The target is the sulfurtransferase TusA from Buchnera aphidicola, and the binder is a nanobody; residues are numbered sequentially along each chain.

Target sequence: MKINQIKILNLLGLKCPIPIMQLKNKIRTMKKKEKLIVLSDDIYSKREIMLFCNCMGHNIIQITYKKKIIKYYIERQ
Starting nanobody: QVQLQESGGGLVQAGGSLRLSCAASGNISDLYILGWYRQAPGKEREFVAAISRNGREWYADSVKGRFTISRDNAKNTVYLQMNSLKPEDTAVYYCASVALGYWGQGTQVTVSS

The predicted pose of the binder on its target:
Amino acid sequence: MKINQIKILNLLGLKCPIPIMQLKNKIRTMKKKEKLIVLSDDIYSKREIMLFCNCMGHNIIQITYKKKIIKYYIERQ
Amino acid sequence: QVQLQESGGGLVQAGGSLRLSCAASGNISDLYILGWYRQAPGKEREFVAAISRNGREWYADSVKGRFTISRDNAKNTVYLQMNSLKPEDTAVYYCASVALGYWGQGTQVTVSS
């Protein structure tokens, strides 16, 4: 039986470079095409997260910013 | 490709100082944040300090007030000034761009009591 779950990685309160380190660790555990929601309030990690995804070929589906929370919707390639 | 080369490690007495250097070369246009990480025998690698191209600095709590990170953008080199060294600072120190996955070969720092 297949249940499509979107995994969530909560990085709120963490400062650079911890968010990118934890994102890399989390993505290693994921399968191709699995989706991940990343929550962060560290604006300095945004460039690093986008750079990592572009370099590794992971797809950033959406980035939203509300109430000081940056939400990244990522698909592992 | 990016190459990161550390230097400046060595043996020092507790209370002493060392200055590490990390020279970056190759296609470095995307190197926005470089940092220092260390690994002691039998332990996981841990964050020490990082610096952005614009000069913003981050430090692990264990080194705040004792270590200072800086960079010379003209030389594409990042420095770690380590003062008031303790035996607990003994480790191999790595320069890295975590986002891009580039790591140096490491330089040994040994602090004797």
């Amino acid at each position: 039986m297949k249940i499509n779950q979107i995994k969530i990685l909560n990085l709120l309160g963490l400062k650079c470079p911890i968010p990118i380190m934890q994102l890399k660790n989390k993505i290693r555990t994921m399968k191709k095409k699995e989706k991940l929601i990343v929550l962060s309030d560290d604006i300095y990690s945004k460039r690093e997260i986008m750079l990592f995804c572009n370099c590794m070929g992971h797809n950033i589906i959406q980035i939203t910013y509300k109430k000081k929370i940056i939400k990244y919707y990522i698909e592992r390639q | 490709q990016v190459q990161l080369q550390e230097s400046g490690g060595g043996l020092v007495q507790a209370g002493g100082s060392l200055r590490l250097s990390c020279a970056a070369s190759g296609n470095i246009s995307d190197l926005y944040i470089l940092g220092w990480y260390r690994q002691a025998p039998g332990k996981e690698r841990e964050f020490v300090a990082a610096i952005s191209r614009n000069g913003r600095e981050w430090y692990a709590d264990s080194v705040k007030g004792r270590f200072t990170i800086s960079r010379d953008n003209a030389k594409n080199t990042v420095y770690l000034q380590m003062n008031s060294l303790k035996p607990e600072d003994t480790a191999v120190y790595y320069c890295a761009s975590v986002a891009l996955g580039y790591w140096g070969q490491g330089t040994q720092v040994t602090v004797s009591s």

No laboratory measurements were used here: the structures, contacts and effects on binding described below are all computational predictions.

Trial 1 made three swaps to the template, meaning the best design so far: Y32E and I33Y in CDR1, and W58N in CDR2. Together they were predicted to be strongly deleterious, and the template stayed as it was. In the template, the binder's Y32 lay against the target's R47 and L51, I33 against C16 and E48, and W58 against C16 and Y44. With the swaps, the model no longer found a dependable way to dock the nanobody. A likely reason is that two broad aromatic side chains gave way to polar ones that cover less nonpolar surface, but the trial cannot say which swap did the most harm.

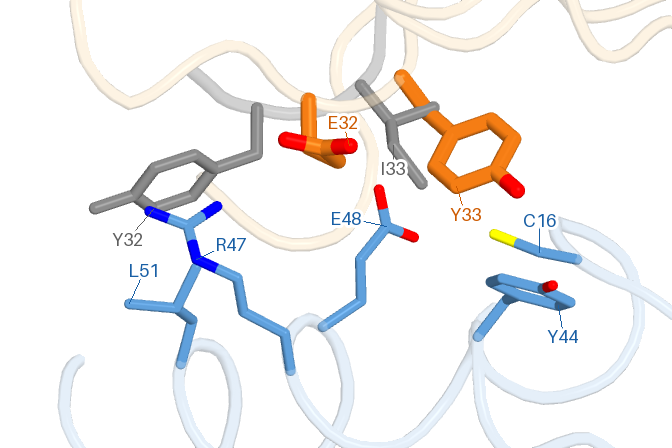
Close-up of I33Y and Y32E, with the old side chains in gray, the new ones in orange and the target's C16, Y44, R47, E48 and L51 in blue. Throughout, dashed lines are the polar contacts of just the one model drawn; a bond that most other predictions lack is treated as absent in the text.

Trial 2 also combined three swaps: Y32W in CDR1, with V98F and L100F in CDR3. Predicted affinity decreased sharply, so none was carried forward. Y32 had been touching the target's R47 and L51, while V98 sat against I20 and M21 and made a hydrogen bond from its backbone to K24. L100 made only slight contact with L51 and C55. No reliable docked arrangement remained after the change. All three new side chains are larger than the old ones, so crowding is a reasonable suspicion, though the blame cannot be divided among them.

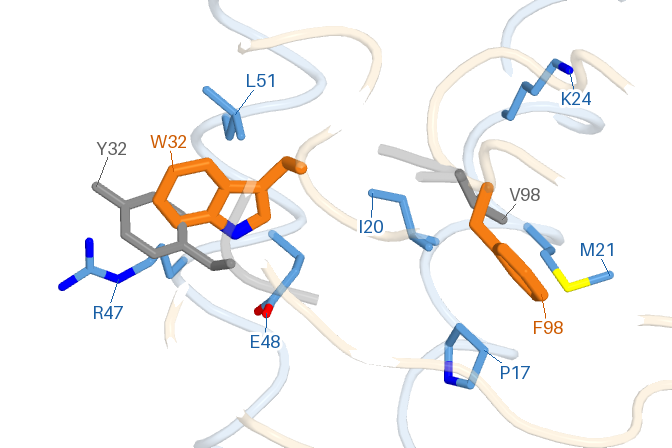
Close-up of V98F and Y32W, with the target's P17, I20, M21, K24, R47, E48 and L51.

Trial 3 tested one swap, G101D in CDR3. Predicted binding was greatly reduced, and the template kept its glycine. G101 had made only a glancing contact with the target's K24. An aspartate carries the charge opposite to lysine's, so a favorable pairing might have been expected, yet the model lost its dependable docking. The contacts do not explain why.

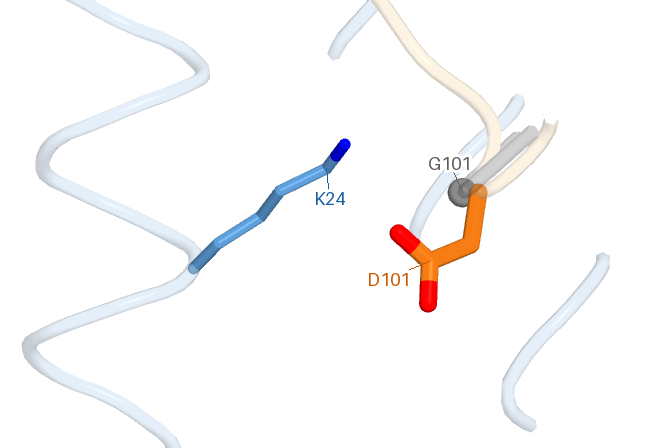
Close-up of G101D beside the target's K24.

Trial 4 brought G101D back along with two CDR swaps, I33L in CDR1 and A50P in CDR2. This combination was predicted to be beneficial, and all three swaps entered the template. L33 kept the contacts that I33 had made, with the target's C16 and E48. P50 touched P17, where A50 had made no steady contact, and D101 now formed a salt bridge with K24. The neighboring A99, itself unchanged, also gained contact with I20. The added nonpolar contact and the paired charges plausibly helped, but no variant separates the three swaps. Since G101D had failed alone on the starting design, its value appears to depend on its surroundings.

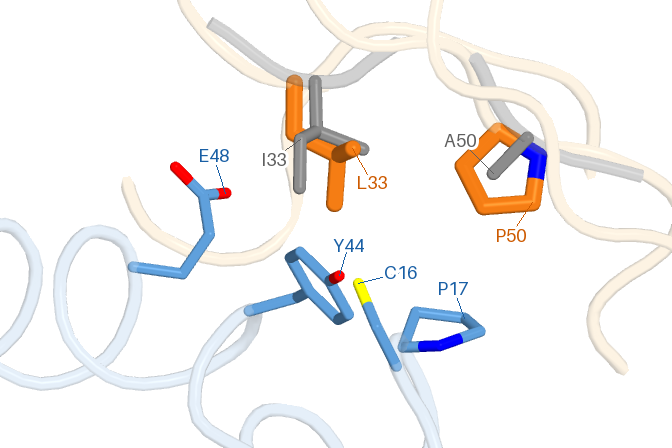
Close-up of I33L and A50P, with the target's C16, P17, Y44 and E48.

Trial 5 joined I28E in CDR1, W58F in CDR2 and L100S in CDR3. The set was predicted to be strongly harmful, and the template was unchanged. I28 had no steady contact with the target, but W58 lay against C16 and Y44, and L100 now rested firmly on L51 and C55. The model could not place the variant with any confidence. Serine is smaller and more polar than leucine, and phenylalanine is smaller than tryptophan, so lost nonpolar contact may have contributed; the share owed to each swap is unknown.

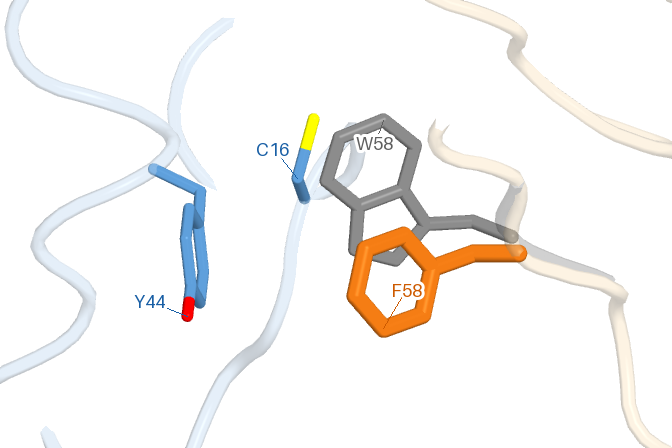
Close-up of W58F laid onto the template's pose, with the target's C16 and Y44.

Trial 6 combined Y32F in CDR1, R56E in CDR2 and A99S in CDR3. Predicted affinity again fell steeply, and the template held. Before the swaps, Y32 touched the target's R47, R56 both contacted Y44 and hydrogen-bonded to it, and A99 nestled against I20, E48 and F52. Afterward no trustworthy docking was left. R56E is the most drastic of the three chemically, because it reverses a charge, but this trial alone cannot show that it was the cause.

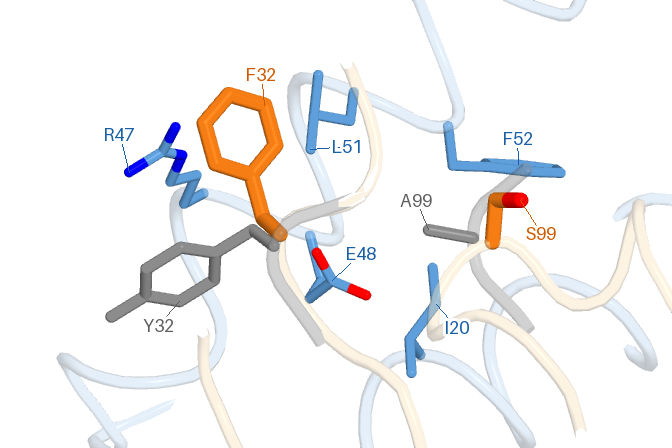
Close-up of A99S and Y32F laid onto the template's pose, with the target's I20, R47, E48, L51 and F52.

Trial 7 was a single swap in CDR1, L33A. It was predicted to be highly deleterious, so L33 stayed. That leucine covered the target's C16 and E48, and with alanine in its place the docked arrangement could not be predicted reliably. Alanine is nonpolar too, but much smaller, which suggests that the side chain's size matters here as well as its greasy character.

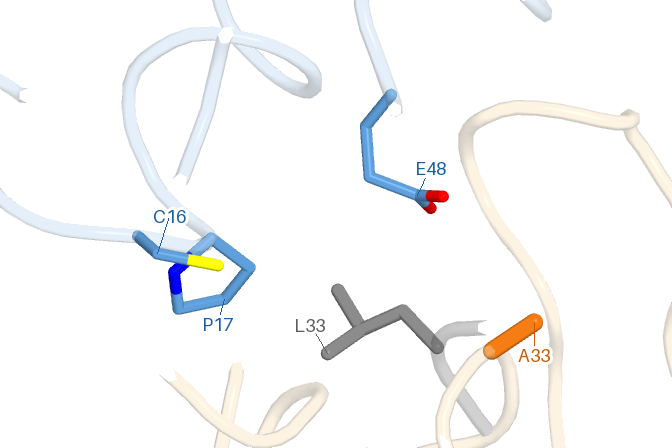
Close-up of L33A laid onto the template's pose, with the target's C16, P17 and E48.

Trial 8 changed CDR2 at one position, R56I. Predicted binding was much reduced, and the arginine was retained. R56 had contacted the target's Y44 and formed a hydrogen bond with it. Isoleucine's side chain cannot hydrogen-bond, which may be why the model lost its hold on the docking.

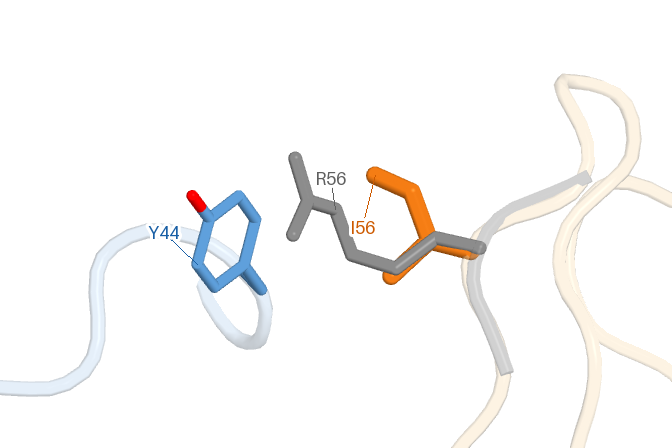
Close-up of R56I laid onto the template's pose, with the target's Y44.

Trial 9 returned to CDR1 with L33R. The effect was predicted to be strongly harmful, and the template did not change. Here the nonpolar leucine against the target's C16 and E48 was replaced by a long, charged side chain. Although E48 carries the opposite charge, no dependable pose resulted. Together with L33A, this suggests that the position needs a side chain that is both nonpolar and of adequate size.

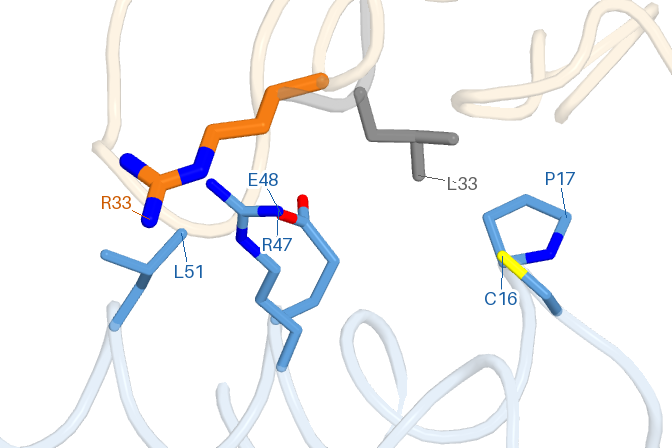
Close-up of L33R laid onto the template's pose, with the target's C16, P17, R47, E48 and L51.

Trial 10 tested V98F in CDR3 by itself. It was predicted to be deleterious, though less severely than most of the failures before it, and V98 was kept. This time the docking survived. F98 kept its backbone hydrogen bond to the target's K24 but traded V98's contacts with I20 and M21 for one with P17, and the binder's Y37, in the framework, also let go of M21. There were gains nearby: the backbones of A99 and L100 formed hydrogen bonds to E48 and K24 respectively, and A99 reached L51. They did not make up for the change, perhaps because the larger ring disturbed the nonpolar fit around M21.

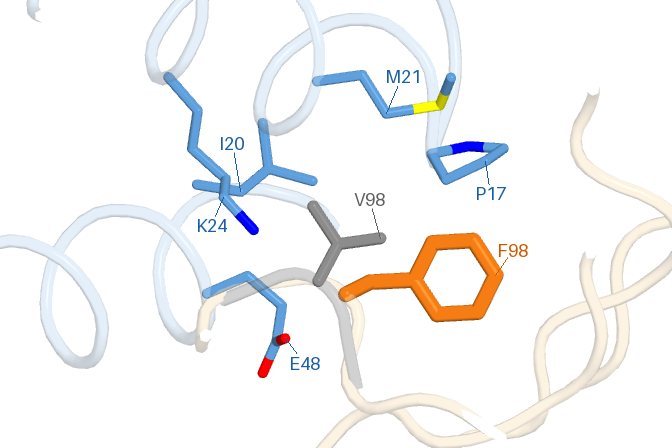
Close-up of V98F, with the target's P17, I20, M21, K24 and E48.

Trial 11 made the CDR2 swap W58M. Predicted affinity decreased by a large margin, leaving the template with its tryptophan. W58 spread across the target's C16 and Y44, and no reliable pose remained without it. Methionine is nonpolar but has no aromatic ring, so the breadth of tryptophan's flat surface is probably what was missed.

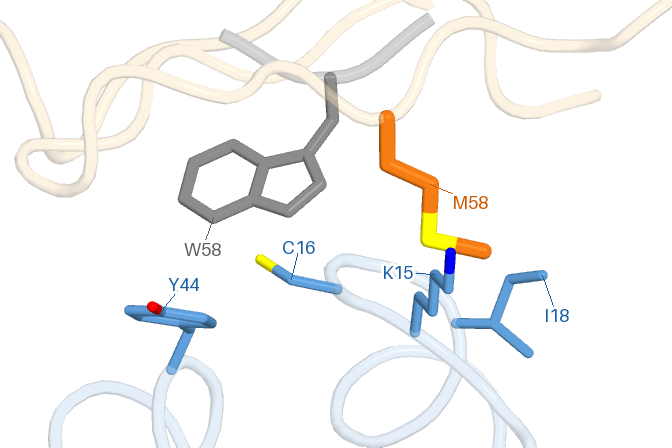
Close-up of W58M laid onto the template's pose, with the target's K15, C16, I18 and Y44.

Trial 12 went back to CDR2 with R56M. This swap, too, was predicted to be severely deleterious and was not adopted. Methionine is long, as arginine is, but its side chain is uncharged and poorly suited to replacing the hydrogen bond to the target's Y44. Length alone therefore seems not to be enough.

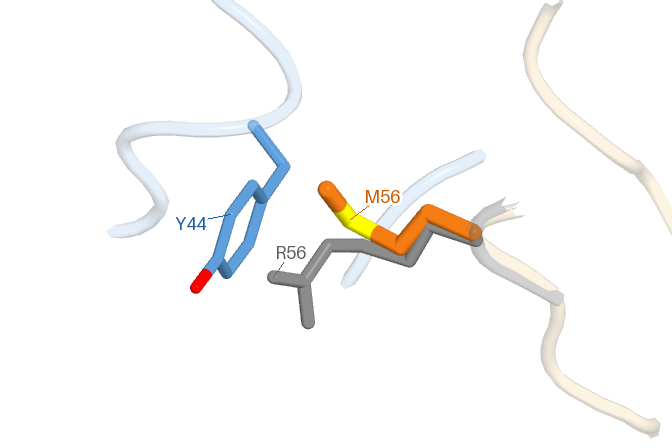
Close-up of R56M laid onto the template's pose, with the target's Y44.

Trial 13 placed a serine at the same position, R56S. Predicted binding was far weaker, and R56 remained in the template. Serine can form hydrogen bonds, but it is short and uncharged, and the docking was again lost. Set beside the isoleucine and methionine results, this suggests that Y44 calls for a partner that is both long and polar.

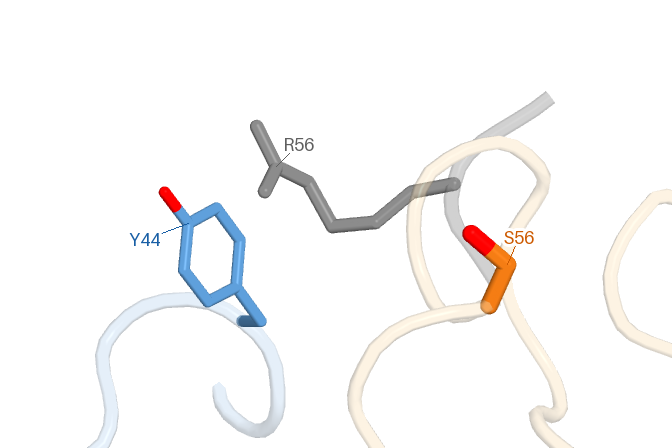
Close-up of R56S laid onto the template's pose, with the target's Y44.

Trial 14 changed CDR1 with D30K. The swap was predicted to be helpful, and K30 joined the template. D30 had only grazed the target's L51, whereas K30 made a fuller contact with it. Lysine's longer hydrocarbon stretch is a plausible reason, since it offers more nonpolar surface than aspartate does.

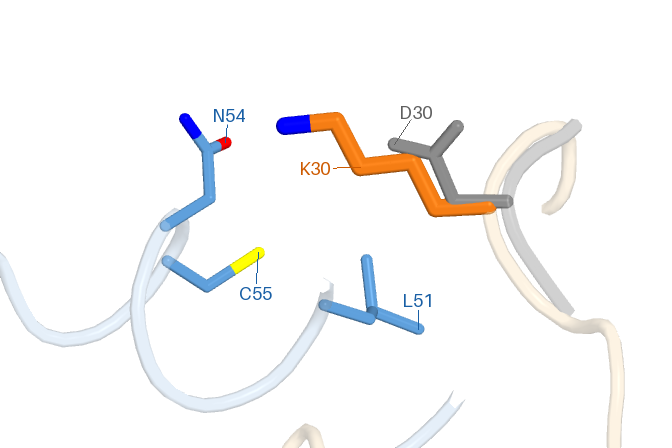
Close-up of D30K, with the target's L51, N54 and C55.

Trial 15 combined Y32Q in CDR1, R56M in CDR2 and D101M in CDR3. The outcome was predicted to be strongly deleterious, and the template carried on unaltered. The swaps put at risk Y32's contact with the target's R47, R56's hydrogen bond to Y44 and D101's salt bridge with K24, and the model found no dependable docking. R56M had already failed alone, so it may be enough to account for the loss; what the other two contributed cannot be told.

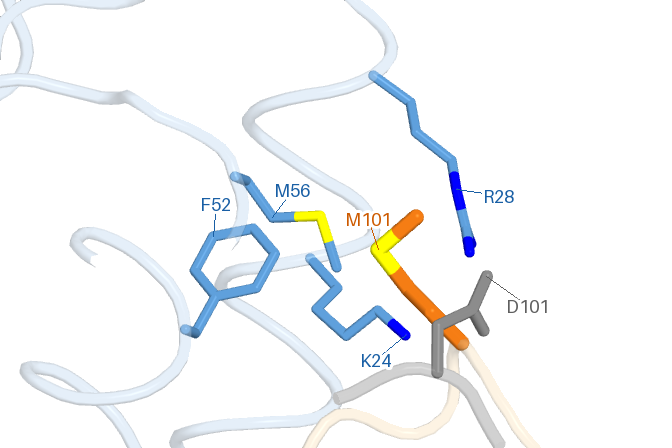
Close-up of D101M laid onto the template's pose, with the target's K24, R28, F52 and M56.

Trial 16 made one CDR3 swap, A99T. It was predicted to be beneficial, and T99 became part of the template. The threonine kept A99's contacts with the target's I20, E48 and F52, added one with L51 and gained a hydrogen bond to E48. In exchange, the neighboring V98 lost its contact with I20. Threonine is still small but brings both a hydroxyl and a methyl group, which fits a site offering polar and nonpolar neighbors.

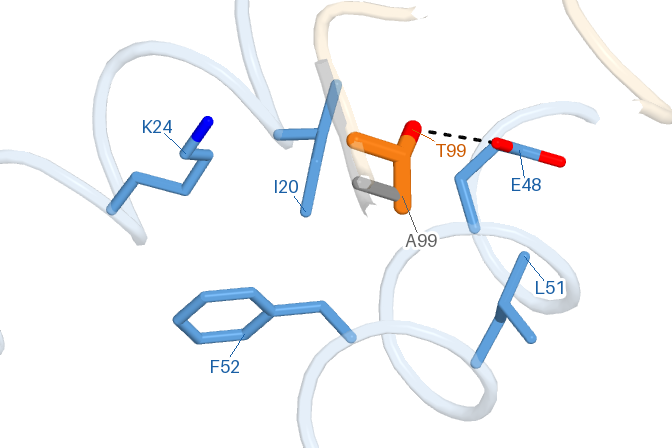
Close-up of A99T, with the target's I20, K24, E48, L51 and F52.

Trial 17 tried Y32V in CDR1. Predicted affinity dropped heavily, and Y32 was kept. The tyrosine had covered the target's R47 and L51; the valine still met R47 but no longer reached L51. The smaller side chain, lacking a ring, probably covers too little of this surface.

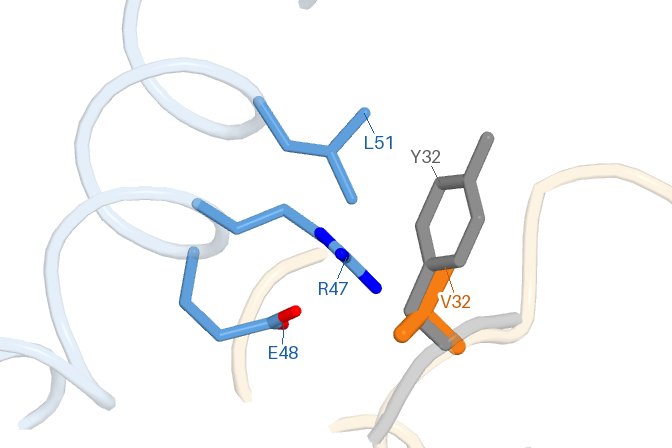
Close-up of Y32V, with the target's R47, E48 and L51.

Trial 18 placed a different residue there, Y32F. The swap was predicted to be neutral, so the template kept its tyrosine. F32 made the same contacts with the target's R47 and L51. The two side chains differ only by a hydroxyl group, which therefore seems to matter little, while the ring they share appears to do the work.

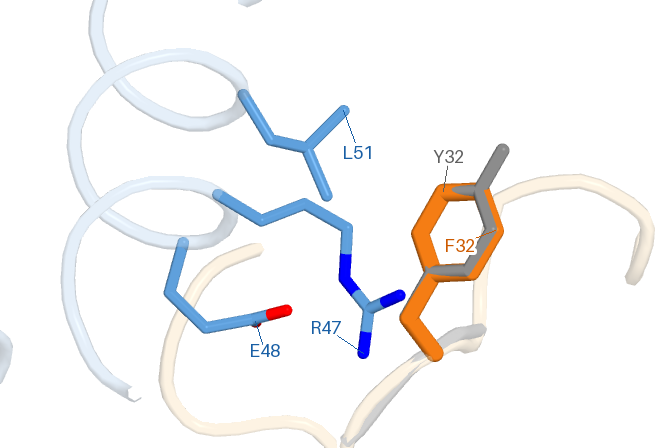
Close-up of Y32F, with the target's R47, E48 and L51.

The best design overall was thus the template formed in trial 16. It carries D30K, I33L, A50P, A99T and G101D, and its predicted binding is far better than that of the starting nanobody.

Final nanobody: QVQLQESGGGLVQAGGSLRLSCAASGNISKLYLLGWYRQAPGKEREFVAPISRNGREWYADSVKGRFTISRDNAKNTVYLQMNSLKPEDTAVYYCASVTLDYWGQGTQVTVSS

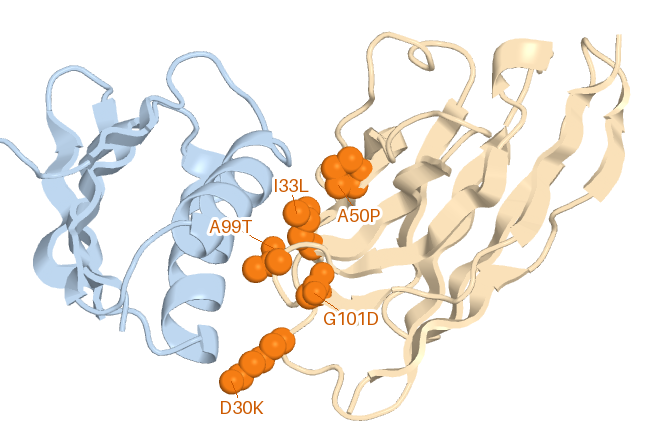
The whole final complex, with the target in pale blue, the binder in pale orange and the side chains that differ from the start shown as orange spheres.

For this target, the predictions favor a largely nonpolar contact surface pinned by a few well-placed polar links. Two binder positions in CDR2 look least forgiving. Position 56 wants arginine to meet the target's Y44, as isoleucine, methionine and serine each failed there alone. Position 58 wants tryptophan across C16 and Y44; methionine failed alone, while asparagine and phenylalanine failed only in combinations.

In CDR1, position 32 needs an aromatic ring over R47 and L51. Tyrosine and phenylalanine serve equally well, valine does not, and tryptophan was never tested alone. Position 33 suits a mid-sized nonpolar side chain against C16 and E48, so alanine and arginine are best avoided. At position 30, lysine is favored over aspartate beside L51.

In CDR3, valine is preferred to phenylalanine at position 98, near M21. Position 99 favors threonine, small enough to fit among I20, E48, L51 and F52 and able to hydrogen-bond. Leucine at position 100 lies against L51 and C55 and is worth keeping, although its replacements were tested only alongside other swaps.

Two lessons remain tentative. P50 against P17 and D101 paired with K24 arrived together with L33, so their separate worth is unknown, and D101 was harmful when added alone to the starting design. An attractive charge pair is therefore best judged in the context of the whole interface, and extra contacts, as V98F showed, do not guarantee stronger predicted binding.